Side-chain preferences of a minibinder against a DUF4265 domain

A tryptophan set in a helix, with an aspartate and a glutamate close by, is the most distinctive residue of the binding site on this DUF4265 domain-containing protein from Comamonadaceae. The binder is a miniprotein of 89 residues. None of its variants has been made or assayed, and both structures and outcomes are computed.

Target sequence: MTTFVRLSELLDAFEWVSAVGPFENNAYVSRETGKIWLVSDLDDSGDEPPADVDDDSLYLAVPSKNELDLGRSLALEFTEEHVPARSVEVRGFFGRPGAYGKFKSLLDAIGMLDTWHAYESNGIEQALRAWADQNGIQFTAEPP

Starting binder: EEKYAYFFRSKNFKIFIWPDEEDPDIIVVFVMNREGPRMYKFSDNRSDELAEIALEAFLFLLKNDDSFVVEIYDYDGKLIKKIEYRKER

Folding the sequences together gives this model.
Amino acid sequence: MTTFVRLSELLDAFEWVSAVGPFENNAYVSRETGKIWLVSDLDDSGDEPPADVDDDSLYLAVPSKNELDLGRSLALEFTEEHVPARSVEVRGFFGRPGAYGKFKSLLDAIGMLDTWHAYESNGIEQALRAWADQNGIQFTAEPP
Amino acid sequence: EEKYAYFFRSKNFKIFIWPDEEDPDIIVVFVMNREGPRMYKFSDNRSDELAEIALEAFLFLLKNDDSFVVEIYDYDGKLIKKIEYRKER
Repeated sequence: MTTFVRLSELLDAFEWVSAVGPFENNAYVSRETGKIWLVSDLDDSGDEPPADVDDDSLYLAVPSKNELDLGRSLALEFTEEHVPARSVEVRGFFGRPGAYGKFKSLLDAIGMLDTWHAYESNGIEQALRAWADQNGIQFTAEPP
Repeated sequence: EEKYAYFFRSKNFKIFIWPDEEDPDIIVVFVMNREGPRMYKFSDNRSDELAEIALEAFLFLLKNDDSFVVEIYDYDGKLIKKIEYRKER
């Protein structure tokens, strides 16, 4: 079965499930239609997802940043490649609140923040394309 | 400072607004409508933009819907305030 999805919509869903906040966010891709359902545990409105959304034969759960190792692991990999002298300091940020803010502040102070954003964007897209390929997803044309 | 998340819902829209816990310089906005989800991320050097973005969402819904609900949550997921709005007509 091949499922057709817009990459931009999958990226939006990825950000939804990866966002850290007061909501428990999940996202599901319909294998049949490619429609993406965004679900929050705090939304009790009448816009409920399909009752069978947890059926793996019908829906694909969109992975989070942590499930694809695009959080701490990617930041540490970047640091080893680009700023190895600061690796111990960066490892010290993670495991505490505000780790990414500290990481980005450090990179900004040494002029590496734009390089990190490009590295992160490429890493996310590569990981999502690999996940999509493993799950029978092909991408459609983006609107202009 | 206390962090809050906003959830606006109407017949036609759901809008989620919260500061990202991993990156405090980012405020996440998700808008869901009939065309599908759209996400906006706002980056600034001042974290006081949350109330301004929430106000923009409120004004957007005033212009585009007859009624809507605003729910405000703390970061433990506790509902702090619920506001129901309906246009007079």

The target's tryptophan, W16, and its acidic neighbours D12 and E15 precede a nonpolar loop running from A19 to F23. The site also takes in L38 on a strand, a partly acidic loop from L42 to S45, and the helical Y100 and K104. At each step, substitutions are made in the template, the best design so far.

1. Computed for E21→M with R86→N: essentially unaltered binding. Binder loop residue 21 hydrogen-bonds to target V20 backbone to backbone, which either side chain allows. Methionine keeps the packing against V20 and also reaches G21, while position 86 has no lasting contact in either form. The template is unchanged.

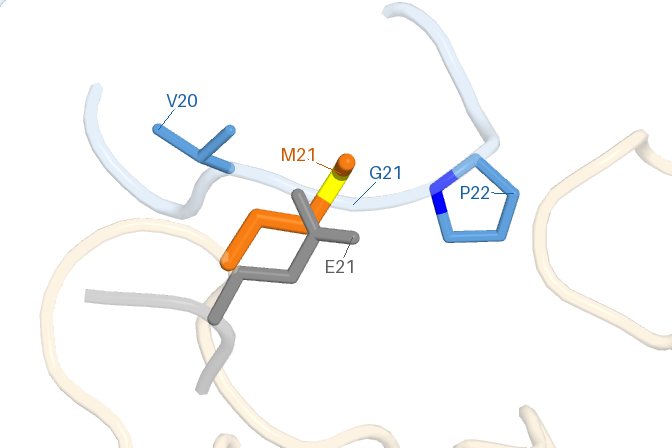
E21→M beside target V20, G21 and P22, with the old side chain gray, the new one orange and the target's residues blue. Here and below, any dashes link polar atoms that lie close in one sampled model; the text goes by what most predictions agree on, which may be fewer bonds.

2. The predicted grip of the A5→L, M32→L variant loosens. In the template, binder A5 lies against target P22 and M32 against target L38. The variant cannot be placed reliably on the target, so crowding by the larger residue at position 5 is only a conjecture. Neither substitution is kept.

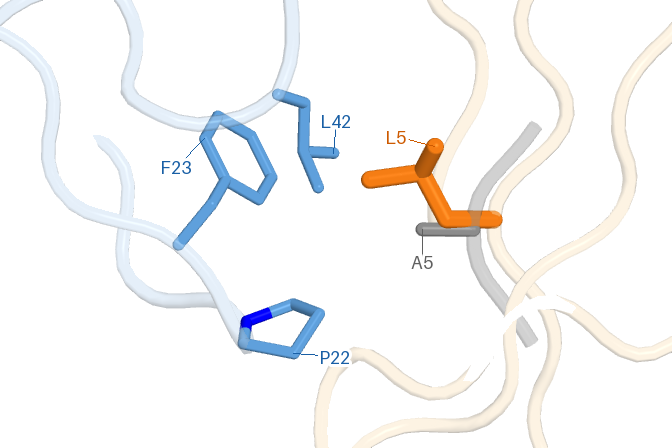
A5→L with target P22, F23 and L42.

3. For D23→Q with F30→N, the computed binding outlook is negative. Binder D23 forms a salt bridge with target K104, and F30 rests on target W16 and L38. The amides remove both a charge and a broad nonpolar face. Either loss could matter, but the variant's position is too uncertain to tell, and it is set aside.

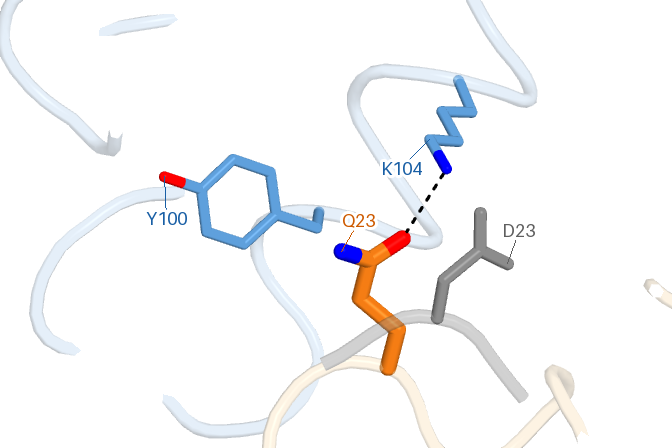
D23→Q with target Y100 and K104.

4. D23→N with E35→Y is predicted to be unfavorable for binding. The binder again gives up the charge that pairs with target K104, this time alongside a loop residue that had no stable contact. No dependable arrangement emerges. This strengthens the suspicion that D23 matters, although the new tyrosine could also be responsible. The starting design remains the template.

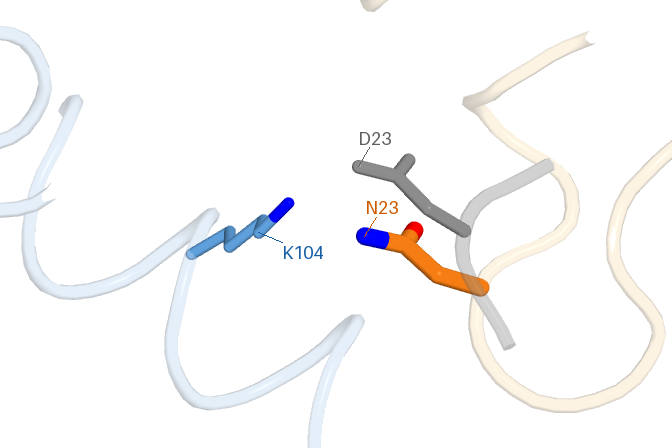
D23→N with target K104.

5. When introduced together, M32→I and Y73→F improve modelled binding. Both strand residues keep their target partners, L38 for position 32 and F23 and L42 for position 73. A less flexible aliphatic chain and a ring without a hydroxyl may suit these nonpolar surfaces, though their shares cannot be separated. Elsewhere, binder W18 gains a hydrogen bond to the backbone of target V20, R9 meets target S45, and E71 approaches the like charge of target D44. This variant becomes the template.

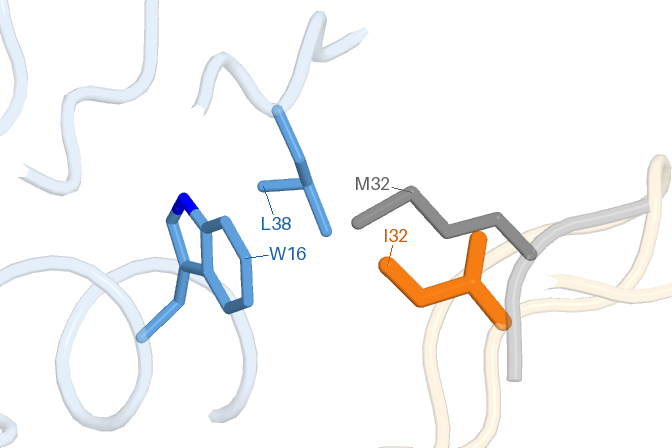
M32→I with target W16 and L38.

6. Computed for F16→L with F30→Y: much weaker binding. Binder F16 spans target W16, F23 and S40, whereas leucine touches W16 and S45. At binder position 30, tyrosine keeps target W16 but exchanges E15 for L38. A new hydrogen bond from binder K14 to the backbone of target D44 does not rescue the pair, which is dropped. Losing the ring that links the target's aromatics is a plausible cause, as is bringing a hydroxyl onto a nonpolar patch.

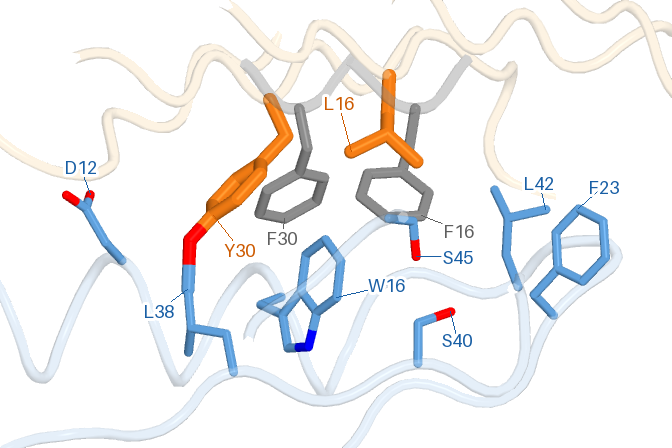
F16→L and F30→Y among target D12, W16, F23, L38, S40, L42 and S45.

7. The modelled grip of the R9→K, E22→M variant neither tightens nor loosens appreciably. Lysine preserves the arginine's salt bridge to target D44 and its contact with S45. Methionine gives up a salt bridge to target K65, stays against Y100 and adds V20, perhaps an even trade of charge pairing for packing. The template stands.

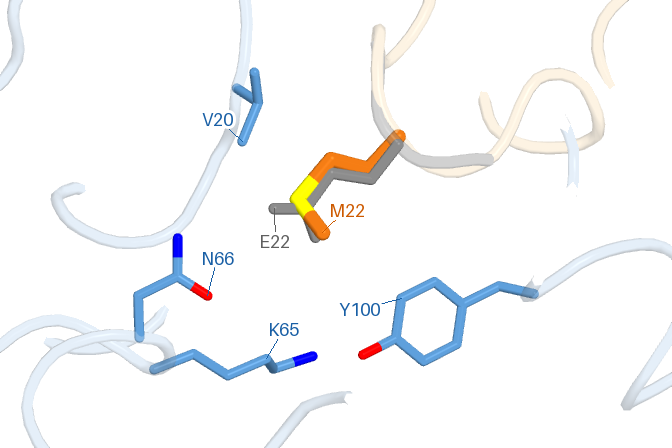
E22→M with target V20, K65, N66 and Y100.

8. For P37→L with M39→Y, the predicted outlook is strongly positive. On the binder's fourth strand, leucine retains target D12 and L38 and now reaches W16, while tyrosine extends from target E15 to D12 as well. Binder D20 also gains a hydrogen bond to the backbone of target V20. The pair probably covers the target helix more fully, and leucine generally suits a strand better than proline does. Both are carried forward.

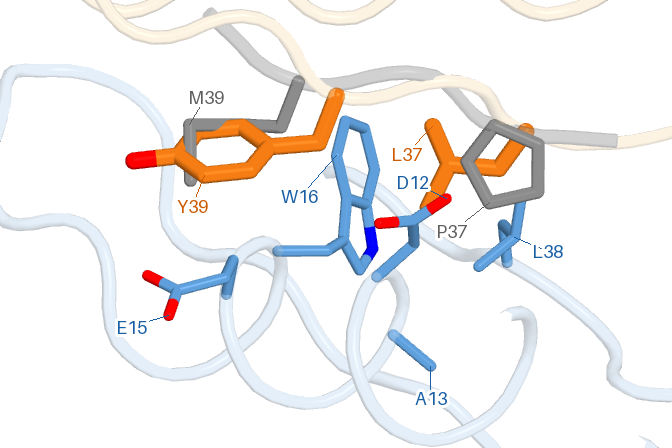
P37→L and M39→Y with target D12, A13, E15, W16 and L38.

9. I32→V with Y39→R is expected to be highly unfavorable for binding. Binder I32 lies on target W16 and L38, but the shorter valine only grazes L38. Arginine might seem a natural partner for target D12 and E15, yet it holds no persistent contact where tyrosine lay against both. The hydrogen bond from binder D20 also disappears. Lost packing at either position could explain the result, and the pair is discarded.

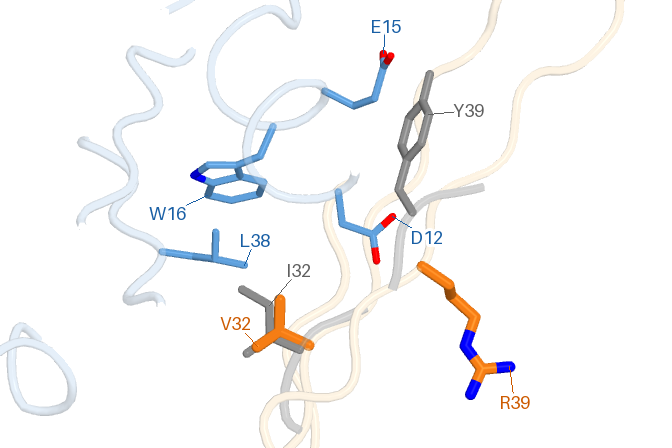
Y39→R and I32→V with target D12, E15, W16 and L38.

10. When introduced into the template, Y39→H and G77→F sharply impair predicted binding. Histidine keeps target E15 but lets go of D12. Binder G77 only brushed target P22 and L42, whereas phenylalanine settles against F23, D41 and L42. Meanwhile binder F7 and F73 lose target F23, and W18 loses target P22, so the added ring may displace existing packing. Neither substitution is retained.

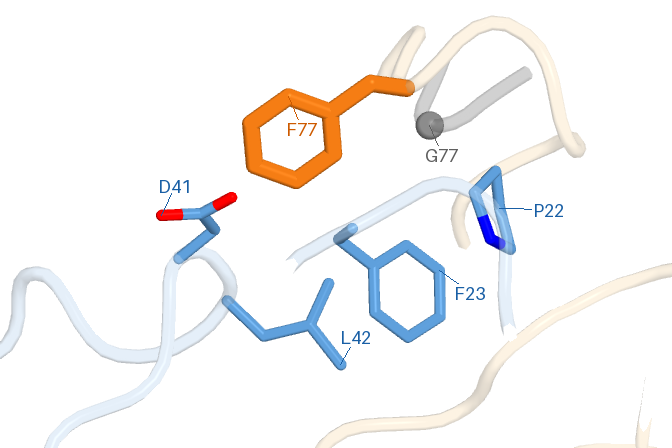
G77→F with target P22, F23, D41 and L42.

11. Computed for V28→H with L50→D: tighter binding. On the binder's third strand, V28 had no regular partner, and the longer histidine reaches target A19. Position 50, in a binder helix, stays out of steady contact. Binder A5 gains target F23 and D25 meets target K104, although W18 loses target G21. The histidine offers the more direct explanation, but an indirect effect of the aspartate is possible. Both enter the template.

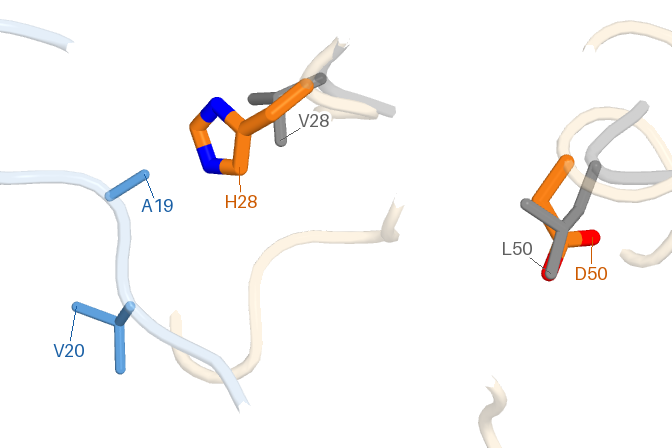
V28→H and L50→D, shown with target A19 and V20.

12. The computed grip of the A5→V, N33→D variant loosens. Valine adds target L42 to the alanine's P22 and F23, but binder F7 and F16 lose F23, and W18 loses P22. Binder loop residue 33 has no sustained contact before or after, although an extra negative charge might be unwelcome near an acidic site. The template is retained.

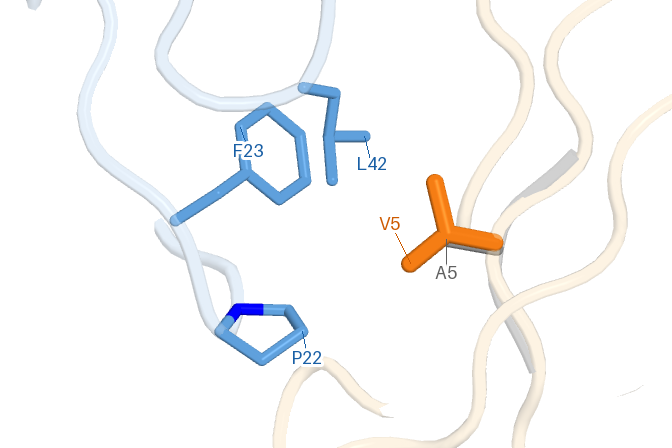
A5→V with target P22, F23 and L42.

13. For A5→V with R9→K, the modelled outlook is roughly neutral. Valine lies against target P22 and F23, and lysine exchanges the arginine's contact with target S45 for a salt bridge to D44. The binder's aromatics lose the same contacts as in step 12, so those losses alone do not explain that decline. Either N33→D was the liability there, or the salt bridge and new packing of binder F7 and F16 on target L42 compensate here. The variant is not adopted.

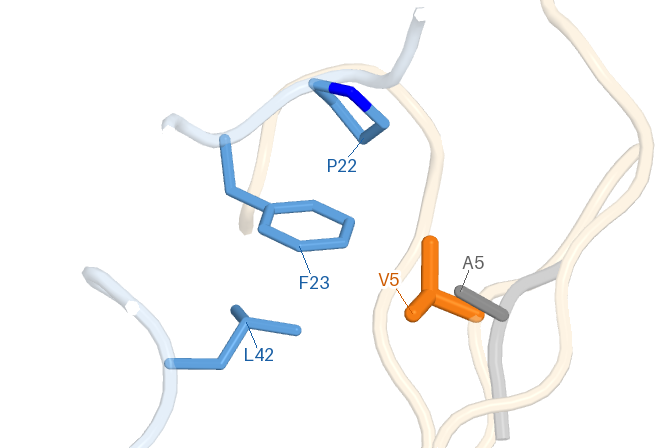
A5→V beside target P22, F23 and L42.

14. Y39→D with F73→M is predicted to be very unfavorable for binding. Aspartate still touches target D12 and E15, but sets a negative charge beside theirs, making repulsion a likely cause. Methionine keeps the phenylalanine's target partners, F23 and L42, though it may fit them less well. Binder D20 and E22 also lose their hold on target V20. The pair is rejected.

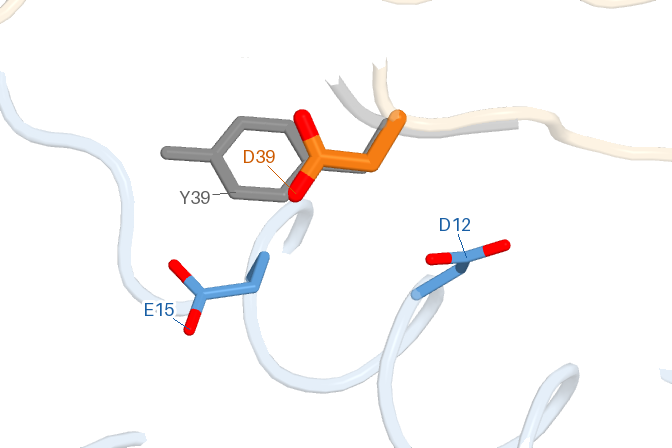
Y39→D with target D12 and E15.

15. When introduced into this binder, A5→V and L37→A greatly impair computed binding. Valine keeps target P22 and F23. Binder L37 covered target D12, W16 and L38, whereas alanine scarcely reaches L38 and D47. The whole binder shifts, and its F7 and K14 no longer lie against target D43. Since valine was tolerated in step 13, the shortened residue 37 is the likelier cause. The template stays.

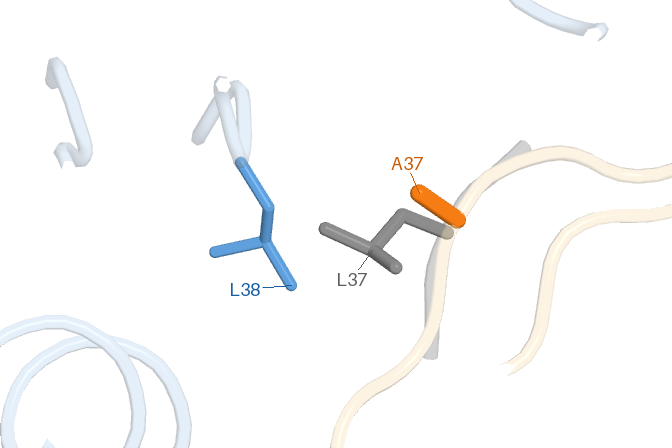
L37→A with target L38, the old binder laid onto the new pose.

16. Computed for E21→D with E71→A: weaker binding. Aspartate preserves the backbone hydrogen bond and packing with target V20, and alanine removes a like charge near target D44, so the local contacts do not explain the decline. Farther off, binder F7 and F16 move from target F23 to L42, and D20 loses its hydrogen bond to target V20, which may contribute. These substitutions are not kept.

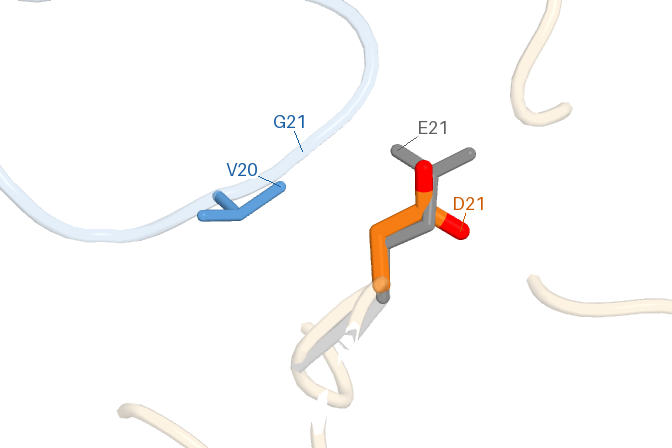
E21→D with target V20 and G21.

The best design is the template from step 11, which carries V28→H, M32→I, P37→L, M39→Y, L50→D and Y73→F. Its interface is modelled with confidence, and it is predicted to bind far better than the starting design.

Final binder: EEKYAYFFRSKNFKIFIWPDEEDPDIIHVFVINREGLRYYKFSDNRSDEDAEIALEAFLFLLKNDDSFVVEIFDYDGKLIKKIEYRKER

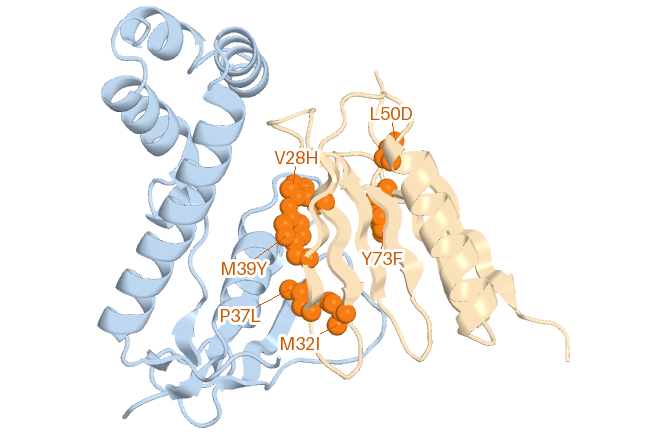
The final complex, with the target pale blue, the binder pale orange and the side chains that differ from the start as orange spheres.

The predictions favor a binder whose strands cover target W16, F23 and L38 with substantial nonpolar side chains. Binder I32 and L37 lie over W16 and L38, the rings of F16 and F30 meet W16, and F7, F16, W18 and F73 gather around F23. Against target D12 and E15, designs with tyrosine at binder position 39 fare best. Along the target's nonpolar loop, binder H28 touches A19, while W18, D20 and the backbone of residue 21 hydrogen-bond to the backbone of V20. Acidic residues at binder positions 23 and 25 pair with target K104.

Because substitutions came in pairs, these individual preferences remain inferences. The predictions tolerate lysine at binder position 9 and methionine at 21 or 22. They disfavor designs that shrink residues 16, 32 or 37, neutralize D23, make F30 more polar, put leucine at 5 or phenylalanine at 77, or replace Y39 with histidine or a residue of either charge.